Designing a minibinder against a Corynebacterium Rieske protein

This site on the Rieske (2Fe-2S) protein from Corynebacterium posed a problem of mixed chemistry. Acidic side chains, arginines and histidines lay among small nonpolar residues, spread over strands and loops. A binder had to cover the nonpolar surface while finding partners for any polar groups it buried.

Target sequence: MFLLATASTFSGLVLTACAGKAQEMDISDVPVGSAIIRDGIILAQPEPGVYKAYSADCPHQHSQITEVDGDLVRCPTHHSEFSIVDGAVLTGPARDPLKDFEISTVGTTATISG

The starting design was a helical minibinder of 76 residues: SLSDDEFSRIYIEFKRRMRRRFGREGLRAMIRAFYEARKLPPEAAKESVRRVYRERFPPDERLERLLELIIDAQFP

Folding the sequences together gives this model.
């Protein structure tokens, strides 16, 4: 707690985060209304200038999501499909939404943590 | 009940037939119907999806059979 008390002004335990790590990604090639998948991250732009980041780890059985189809992404193992807008399941067998990450943007660079 | 592999095969076949017969727009209507139905209790969810199909598309025994298998698995 002593170290954490000084570190918890960091936002506290809340963010194991300091350990975690922000990952930087180029957003210049993310299509509006769609997404790219890179380095285990789904990086989406559902609306112009609005960016979302999700784990590519499928919540069903932890296969990697590798397919993008317009405004949805698809896990190739059992074909669960997810909205890029909010990570919601569109069709199973997955039952949980995608894990979402915090994202902020400066210029053409996103910083993603979570 | 269906295994995950069986569900996937049925769902893939349903999507393929929907797209071939009714185009991308027809397929997207059904994907949206499945999404919206998740907000409802199971029996209401199934009926909601059935209604979207019936109101928008002509009768098709093969598609409707596949649809019934999907909604039974999706909204148990």
């Amino acid at each position: 707690m002593f170290l954490l008390a000084t570190a918890s002004t960091f936002s506290g335990l809340v963010l194991t985060a300091c350990a975690g790590k922000a990952q930087e990604m180029d957003i210049s090639d993310v299509p509006v209304g769609s997404a790219i998948i890179r380095d285990g991250i789904i990086l989406a732009q559902p609306e112009p200038g609005v960016y979302k980041a999700y784990s590519a780890d499928c919540p069903h059985q932890h296969s990697q999501i590798t397919e993008v189809d317009g405004d949805l992404v698809r896990c190739p193992t059992h074909h669960s499909e997810f909205s890029i807008v909010d990570g919601a399941v569109l069709t199973g067998p997955a039952r949980d939404p995608l894990k979402d990450f915090e994202i902020s943007t400066v210029g053409t660079t996103a910083t993603i943590s979570g | 009940s269906l295994s995950d592999d069986e569900f996937s095969r049925i769902y893939i076949e349903f999507k393929r037939r929907m797209r071939r017969r009714f185009g991308r727009e027809g397929l997207r209507a059904m994907i949206r119907a499945f999404y919206e139905a998740r907000k409802l209790p199971p029996e209401a969810a199934k009926e909601s999806v059935r209604r979207v199909y019936r109101e928008r598309f002509p009768p098709d025994e093969r598609l409707e059979r596949l649809l019934e298998l999907i909604i039974d698995a999706q909204f148990p």

All structures were modelled, and every gain, loss or lack of change described here was a computed estimate, not a measurement. Each variant carried one or more swaps in the binder and was compared with the template, the best design up to that point.

1. Y35R ranked far lower than the starting design. Binder Tyr35, in helix 2, had rested against target Ala88 and Leu90, and with arginine there the model found no reliable pose. A flexible, charged side chain was probably a poor substitute for a flat ring on this nonpolar patch.

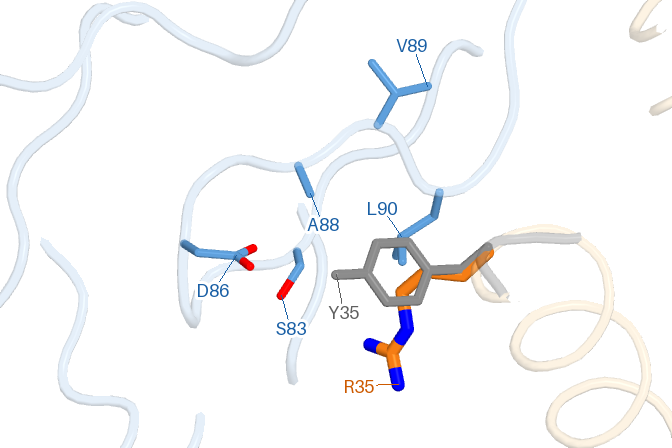
Y35R overlaid on the template's pose near target Ala88 and Leu90, with the old side chain gray, the new one orange and target residues blue. The close-ups each come from a single predicted structure, whose polar contacts are dashed; the text follows the consensus of the predictions, so the two can differ.

2. I12L was predicted to weaken binding. In helix 1, binder Ile12 had lain against target His79, while the leucine variant could not be placed with confidence. The two side chains differ only in branching, which suggested that shape mattered here as well as hydrophobicity.

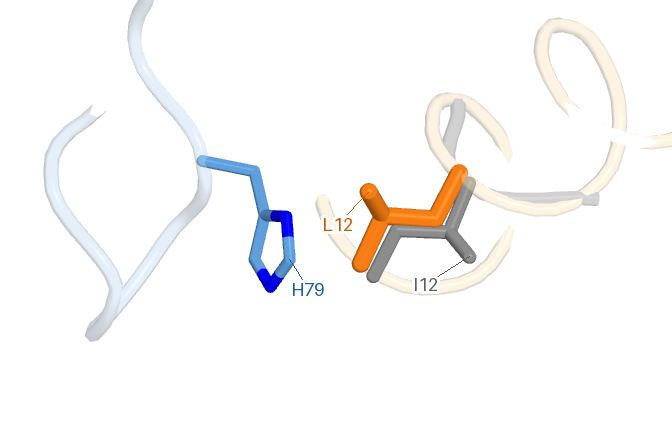
I12L overlaid on the template's pose beside target His79.

3. R38A was much less likely to bind, by the model. Binder Arg38, in helix 2, had touched target Val89 while sitting close to the like charge of target Arg95. Alanine removed that possible repulsion, yet no dependable complex emerged. The long side chain's packing may have been worth more than its charge cost.

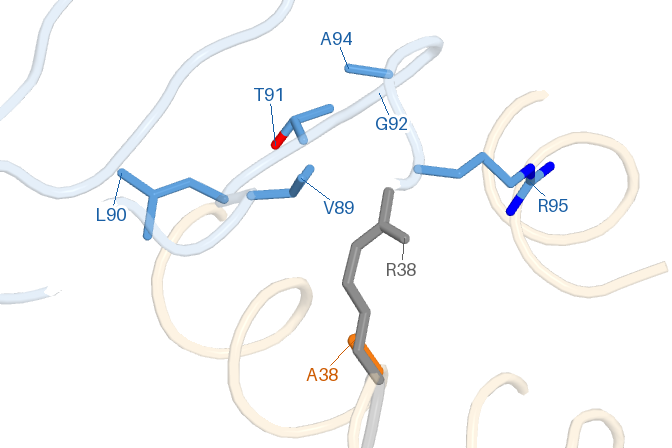
R38A overlaid on the template's pose near target Val89 and Arg95.

4. I31Q was predicted to strengthen binding and became the template. Binder Ile31, in helix 2, had packed against target Leu90, whereas glutamine hydrogen-bonded to target Glu81. Binder Arg28 also gained a salt bridge and a backbone hydrogen bond with target Asp69, and binder Tyr35 reached target Ser83. An amide seemed to suit this border between nonpolar and charged surface.

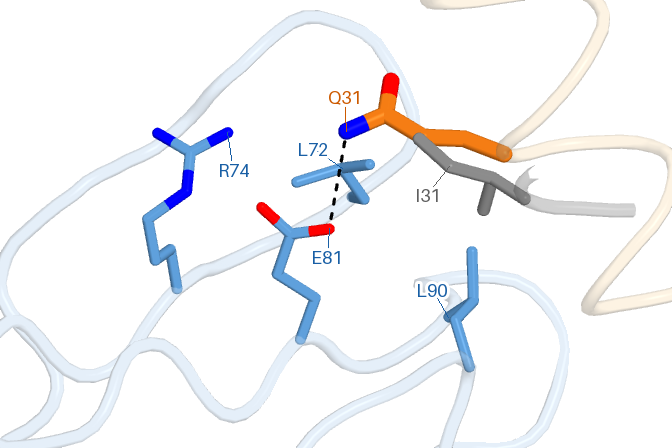
I31Q with target Leu72, Arg74, Glu81 and Leu90.

5. Q74M ranked far below the template. Binder Gln74, in helix 4, had leaned on target Thr91 and hydrogen-bonded to the backbone of target Gly92. Methionine left the pose uncertain. It is similar in length but has no amide, so the loss of polar bonding to the loop was a plausible cause.

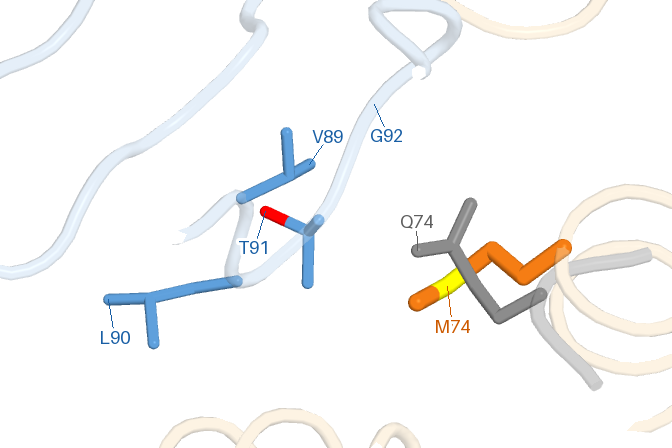
Q74M near target Thr91 and Gly92.

6. A73F was predicted to strengthen binding greatly and was carried forward. Binder Ala73, in helix 4, had made no lasting contact. Phenylalanine settled against target Pro93, and its backbone hydrogen-bonded to target Arg95. Aromatic rings pack well on proline, and this one probably helped anchor the end of the binder.

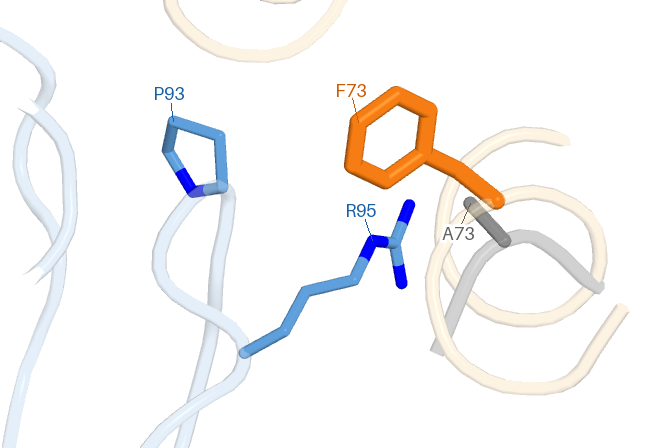
A73F with target Pro93 and Arg95.

7. Y35R, made on the updated template, ranked far lower. Binder Tyr35 had by now covered target Ser83, Asp86, Ala88 and Leu90, with a hydrogen bond to Asp86. Arginine kept only the Leu90 contact and formed a salt bridge with target Asp71. Meanwhile, binder Arg28 lost its own bridge to Asp71, and binder Gln31 lost its bond to target Glu81. The new ion pair apparently displaced an existing one and did not repay the lost ring.

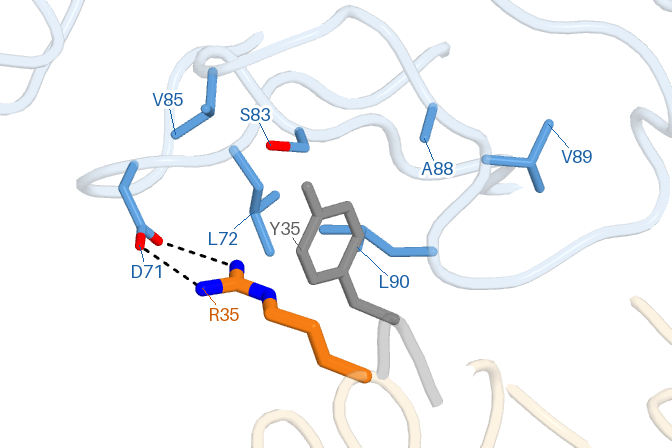
Y35R with target Asp71, Ser83, Ala88 and Leu90.

8. Q74N left predicted binding about the same, and the template stayed. The shorter amide kept the hydrogen bond to target Gly92 but no longer touched target Thr91. Elsewhere in the binder, Asp4 gained a salt bridge to target Arg95, Lys15 met target His79, and Phe34 replaced Phe7 against Thr91. Binder Phe73 lost its backbone bond to Arg95. These shifts seemed to cancel.

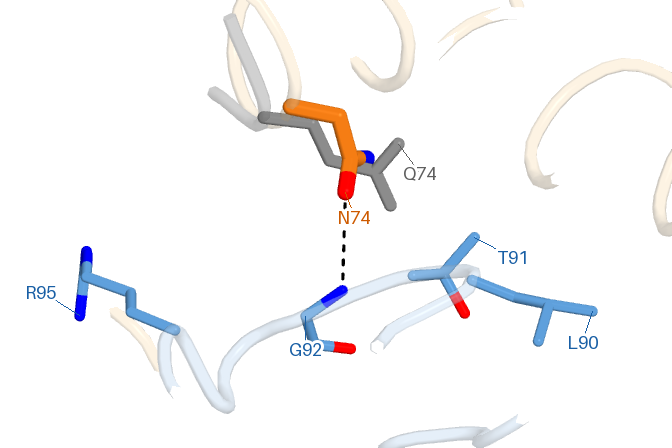
Q74N near target Thr91, Gly92 and Arg95.

9. F7M/R24M/R28M made binding far less likely, by the model. Binder Phe7, in helix 1, had covered target Thr91, Gly92 and Pro93. In helix 2, binder Arg24 and Arg28 had both paired with target Asp69, and Arg28 also with target Asp71. The variant had no convincing pose. Methionine offered neither a ring nor a charge, but the three losses could not be separated.

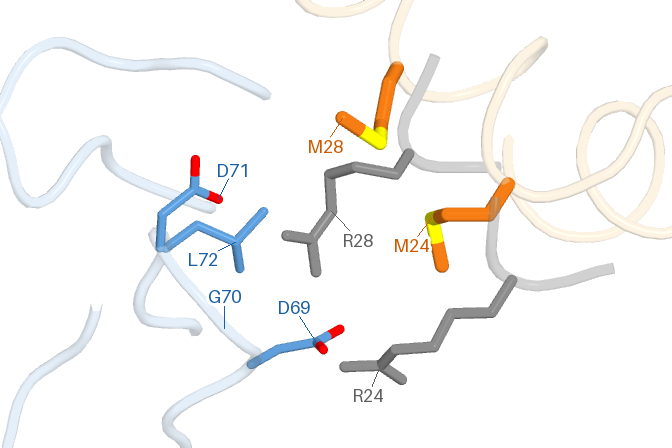
R24M and R28M near target Asp69 and Asp71.

10. R24L/R32K/F34Y, all in helix 2, ranked much lower. Binder Leu24 gave up the salt bridge to target Asp69, and Lys32 was as unengaged as the arginine before it. Binder Tyr34 packed on target Thr91, which phenylalanine had only grazed. Binder Phe7, Arg28 and Tyr35 lost contacts with target Thr91, Asp71 and Asp86, respectively. Poorer charge pairing may have contributed, though no single swap could be blamed.

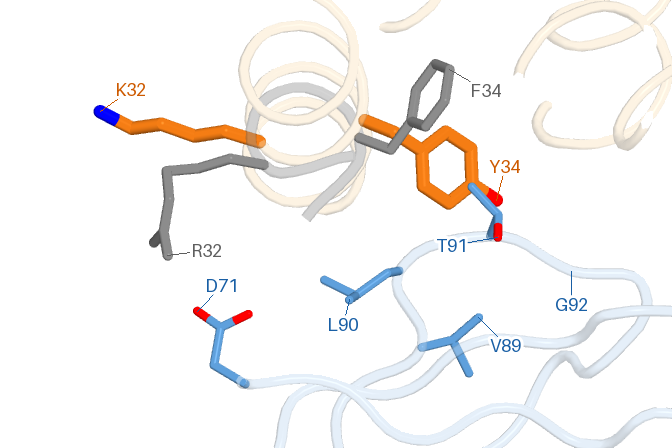
F34Y and R32K with target Asp71, Leu90 and Thr91.

11. D5T/R24T/Y35R was predicted to weaken binding sharply. Binder Asp5, in helix 1, had hydrogen-bonded to target His78, which threonine hardly reached, and binder Thr24 lost the link to target Asp69. Binder Arg35 again took over target Asp71 from Arg28. Y35R alone had caused a large drop, so the cost of the two threonines remained unclear.

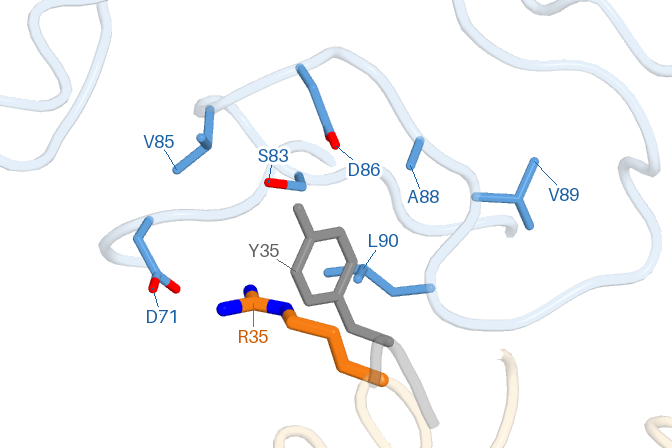
Y35R with target Asp71, Asp86, Ala88 and Leu90.

12. With S8E/I12Q/Q31W, the design ranked far lower. Binder Ser8, in helix 1, had nestled against target His78 and bonded to its backbone. Binder Ile12 had touched target His79, and binder Gln31 had bonded to target Glu81. The model could not settle on a pose. Crowding at 8 or 31, or added polarity at 12, could each have been responsible.

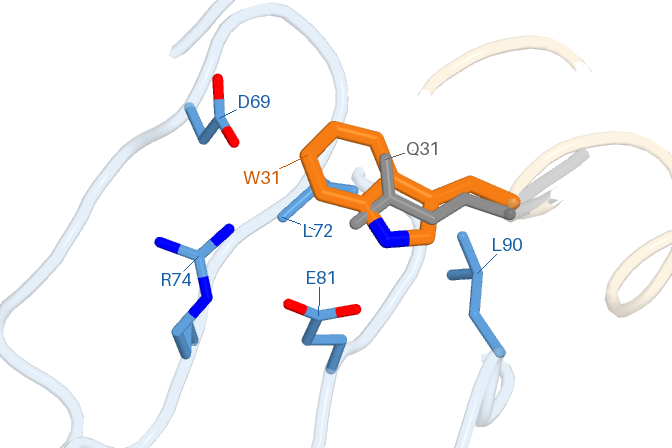
Q31W overlaid on the template's pose near target Arg74, Glu81 and Leu90.

13. F7W was less likely to bind, by the model. Tryptophan covered the same target residues as binder Phe7, namely Thr91, Gly92 and Pro93, and binder Phe34 gained contact with Thr91. The contacts did not explain the decline.

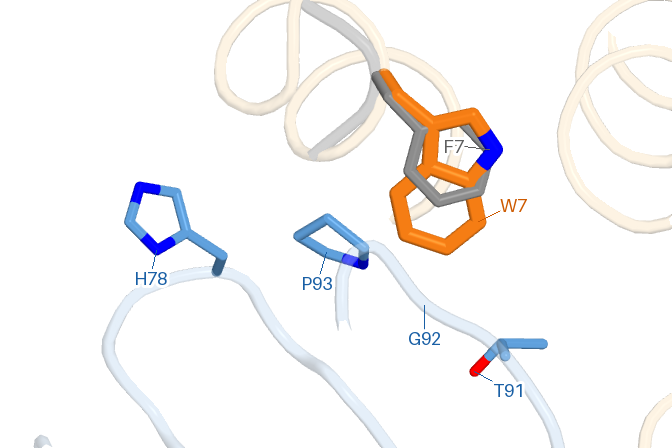
F7W with target Thr91, Gly92 and Pro93.

14. R21K/R32Y/Q74N ranked higher and became the template. Binder position 21, in helix 1, had no steady contact with either side chain. Binder Tyr32 hydrogen-bonded to target Asp71, where arginine had found no partner. Binder Asn74 traded packing on target Thr91 for a backbone bond to target Arg95 and kept the bond to target Gly92. Binder Asp4, Arg28 and Phe34 gained packing on target His78, Leu72 and Thr91, respectively, while binder Phe7 left Thr91 and Ser8 lost its bond to His78. Since Q74N alone had been neutral, Tyr32 was a plausible contributor, but it was never tested by itself.

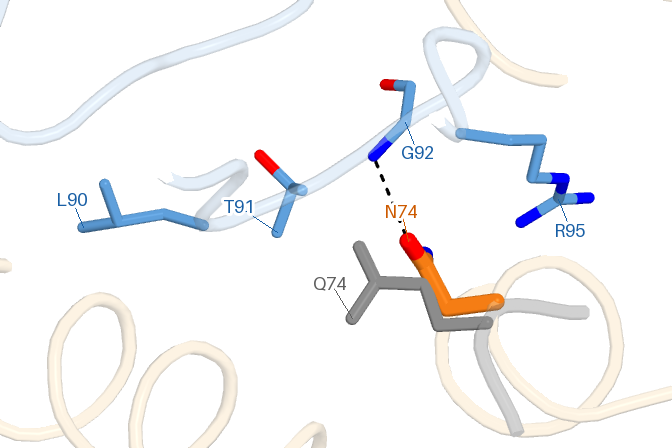
Q74N with target Thr91, Gly92 and Arg95.

15. F7W/Y35R/F73H was predicted to weaken binding greatly. Binder Trp7 added a hydrogen bond to the backbone of target His78, and binder His73 kept the contacts of phenylalanine. Binder Arg35 formed a salt bridge with target Asp86 but lost the packing on target Ser83 and Ala88. Both F7W and Y35R had ranked lower on their own, so little could be concluded about His73.

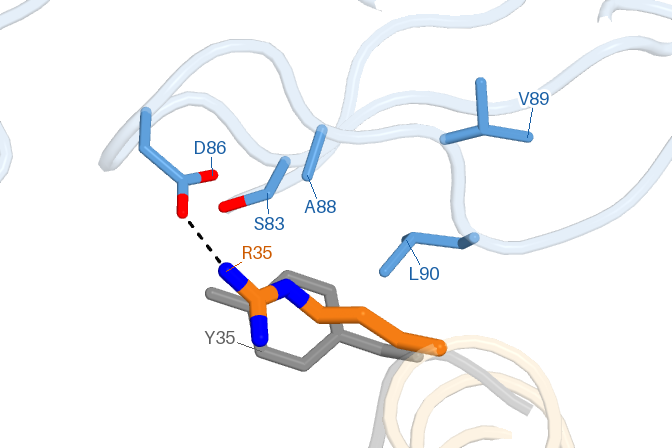
Y35R with target Ser83, Asp86, Ala88 and Leu90.

16. K15E ranked below the template. Binder Lys15, in helix 1, had formed a salt bridge with target Glu81 while lying near target Arg74. Glutamate reversed this, pairing with Arg74 and facing the like charge of Glu81, and it kept the hydrogen bond to target His79. Glu81 also bonded to binder Tyr11 and Gln31, so it may have been the more important charge to satisfy.

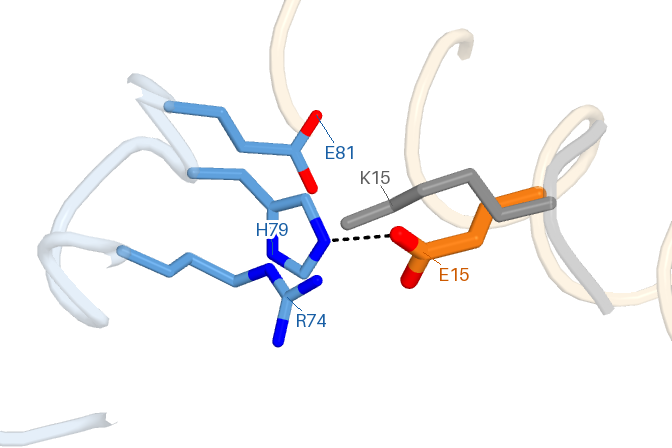
K15E with target Arg74, His79 and Glu81.

17. R28K lowered the modelled likelihood of binding. Lysine kept the salt bridges to target Asp69 and Asp71 and the backbone bond to Asp69, but lost the packing on target Leu72. The broad guanidinium group of binder Arg28 probably supplied a fit that charge alone could not.

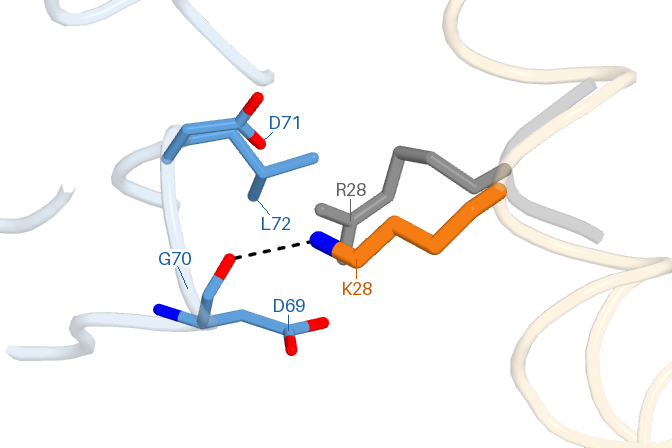
R28K with target Asp69, Asp71 and Leu72.

The best design overall was variant 14, which carried R21K/I31Q/R32Y/A73F/Q74N relative to the start. It ranked far above the starting design, and its interface was predicted with confidence.

Final sequence: SLSDDEFSRIYIEFKRRMRRKFGREGLRAMQYAFYEARKLPPEAAKESVRRVYRERFPPDERLERLLELIIDFNFP

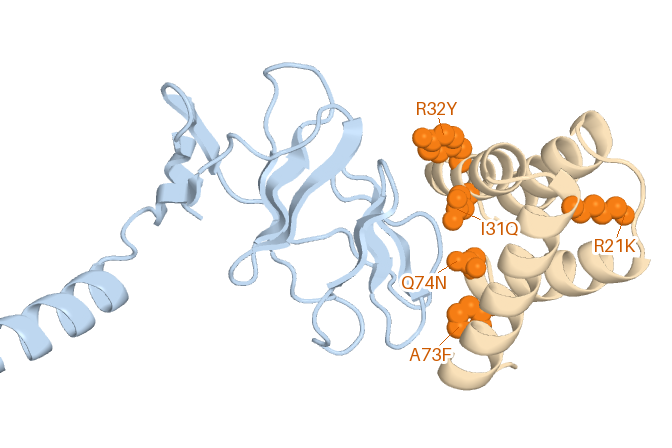
The final complex, with the target pale blue, the binder pale orange and the side chains that differ from the start as orange spheres.

The predictions favored aromatic cover for the target's nonpolar surface: binder Tyr35 on Ala88 and Leu90, and binder Phe7 and Phe73 around Pro93. They also favored an amide at binder position 74 beside target Gly92, and the long Arg38 against target Val89. At the target's histidines, the best design kept binder Asp4, Asp5 and Ser8 around His78, and Ile12 on His79.

For the target's acidic residues, the model preferred positive charges and hydrogen-bond donors. Binder Tyr11, Lys15 and Gln31 met Glu81, while binder Arg24, Arg28 and Tyr32 met Asp69 and Asp71, although Tyr11, Arg24 and Tyr32 were never varied alone. The predictions argued against arginine at 35, alanine at 38, methionine at 74 and a negative charge at 15. Even the conservative swaps I12L, F7W and R28K ranked lower, suggesting that this surface selected for side-chain shape as well as chemical class.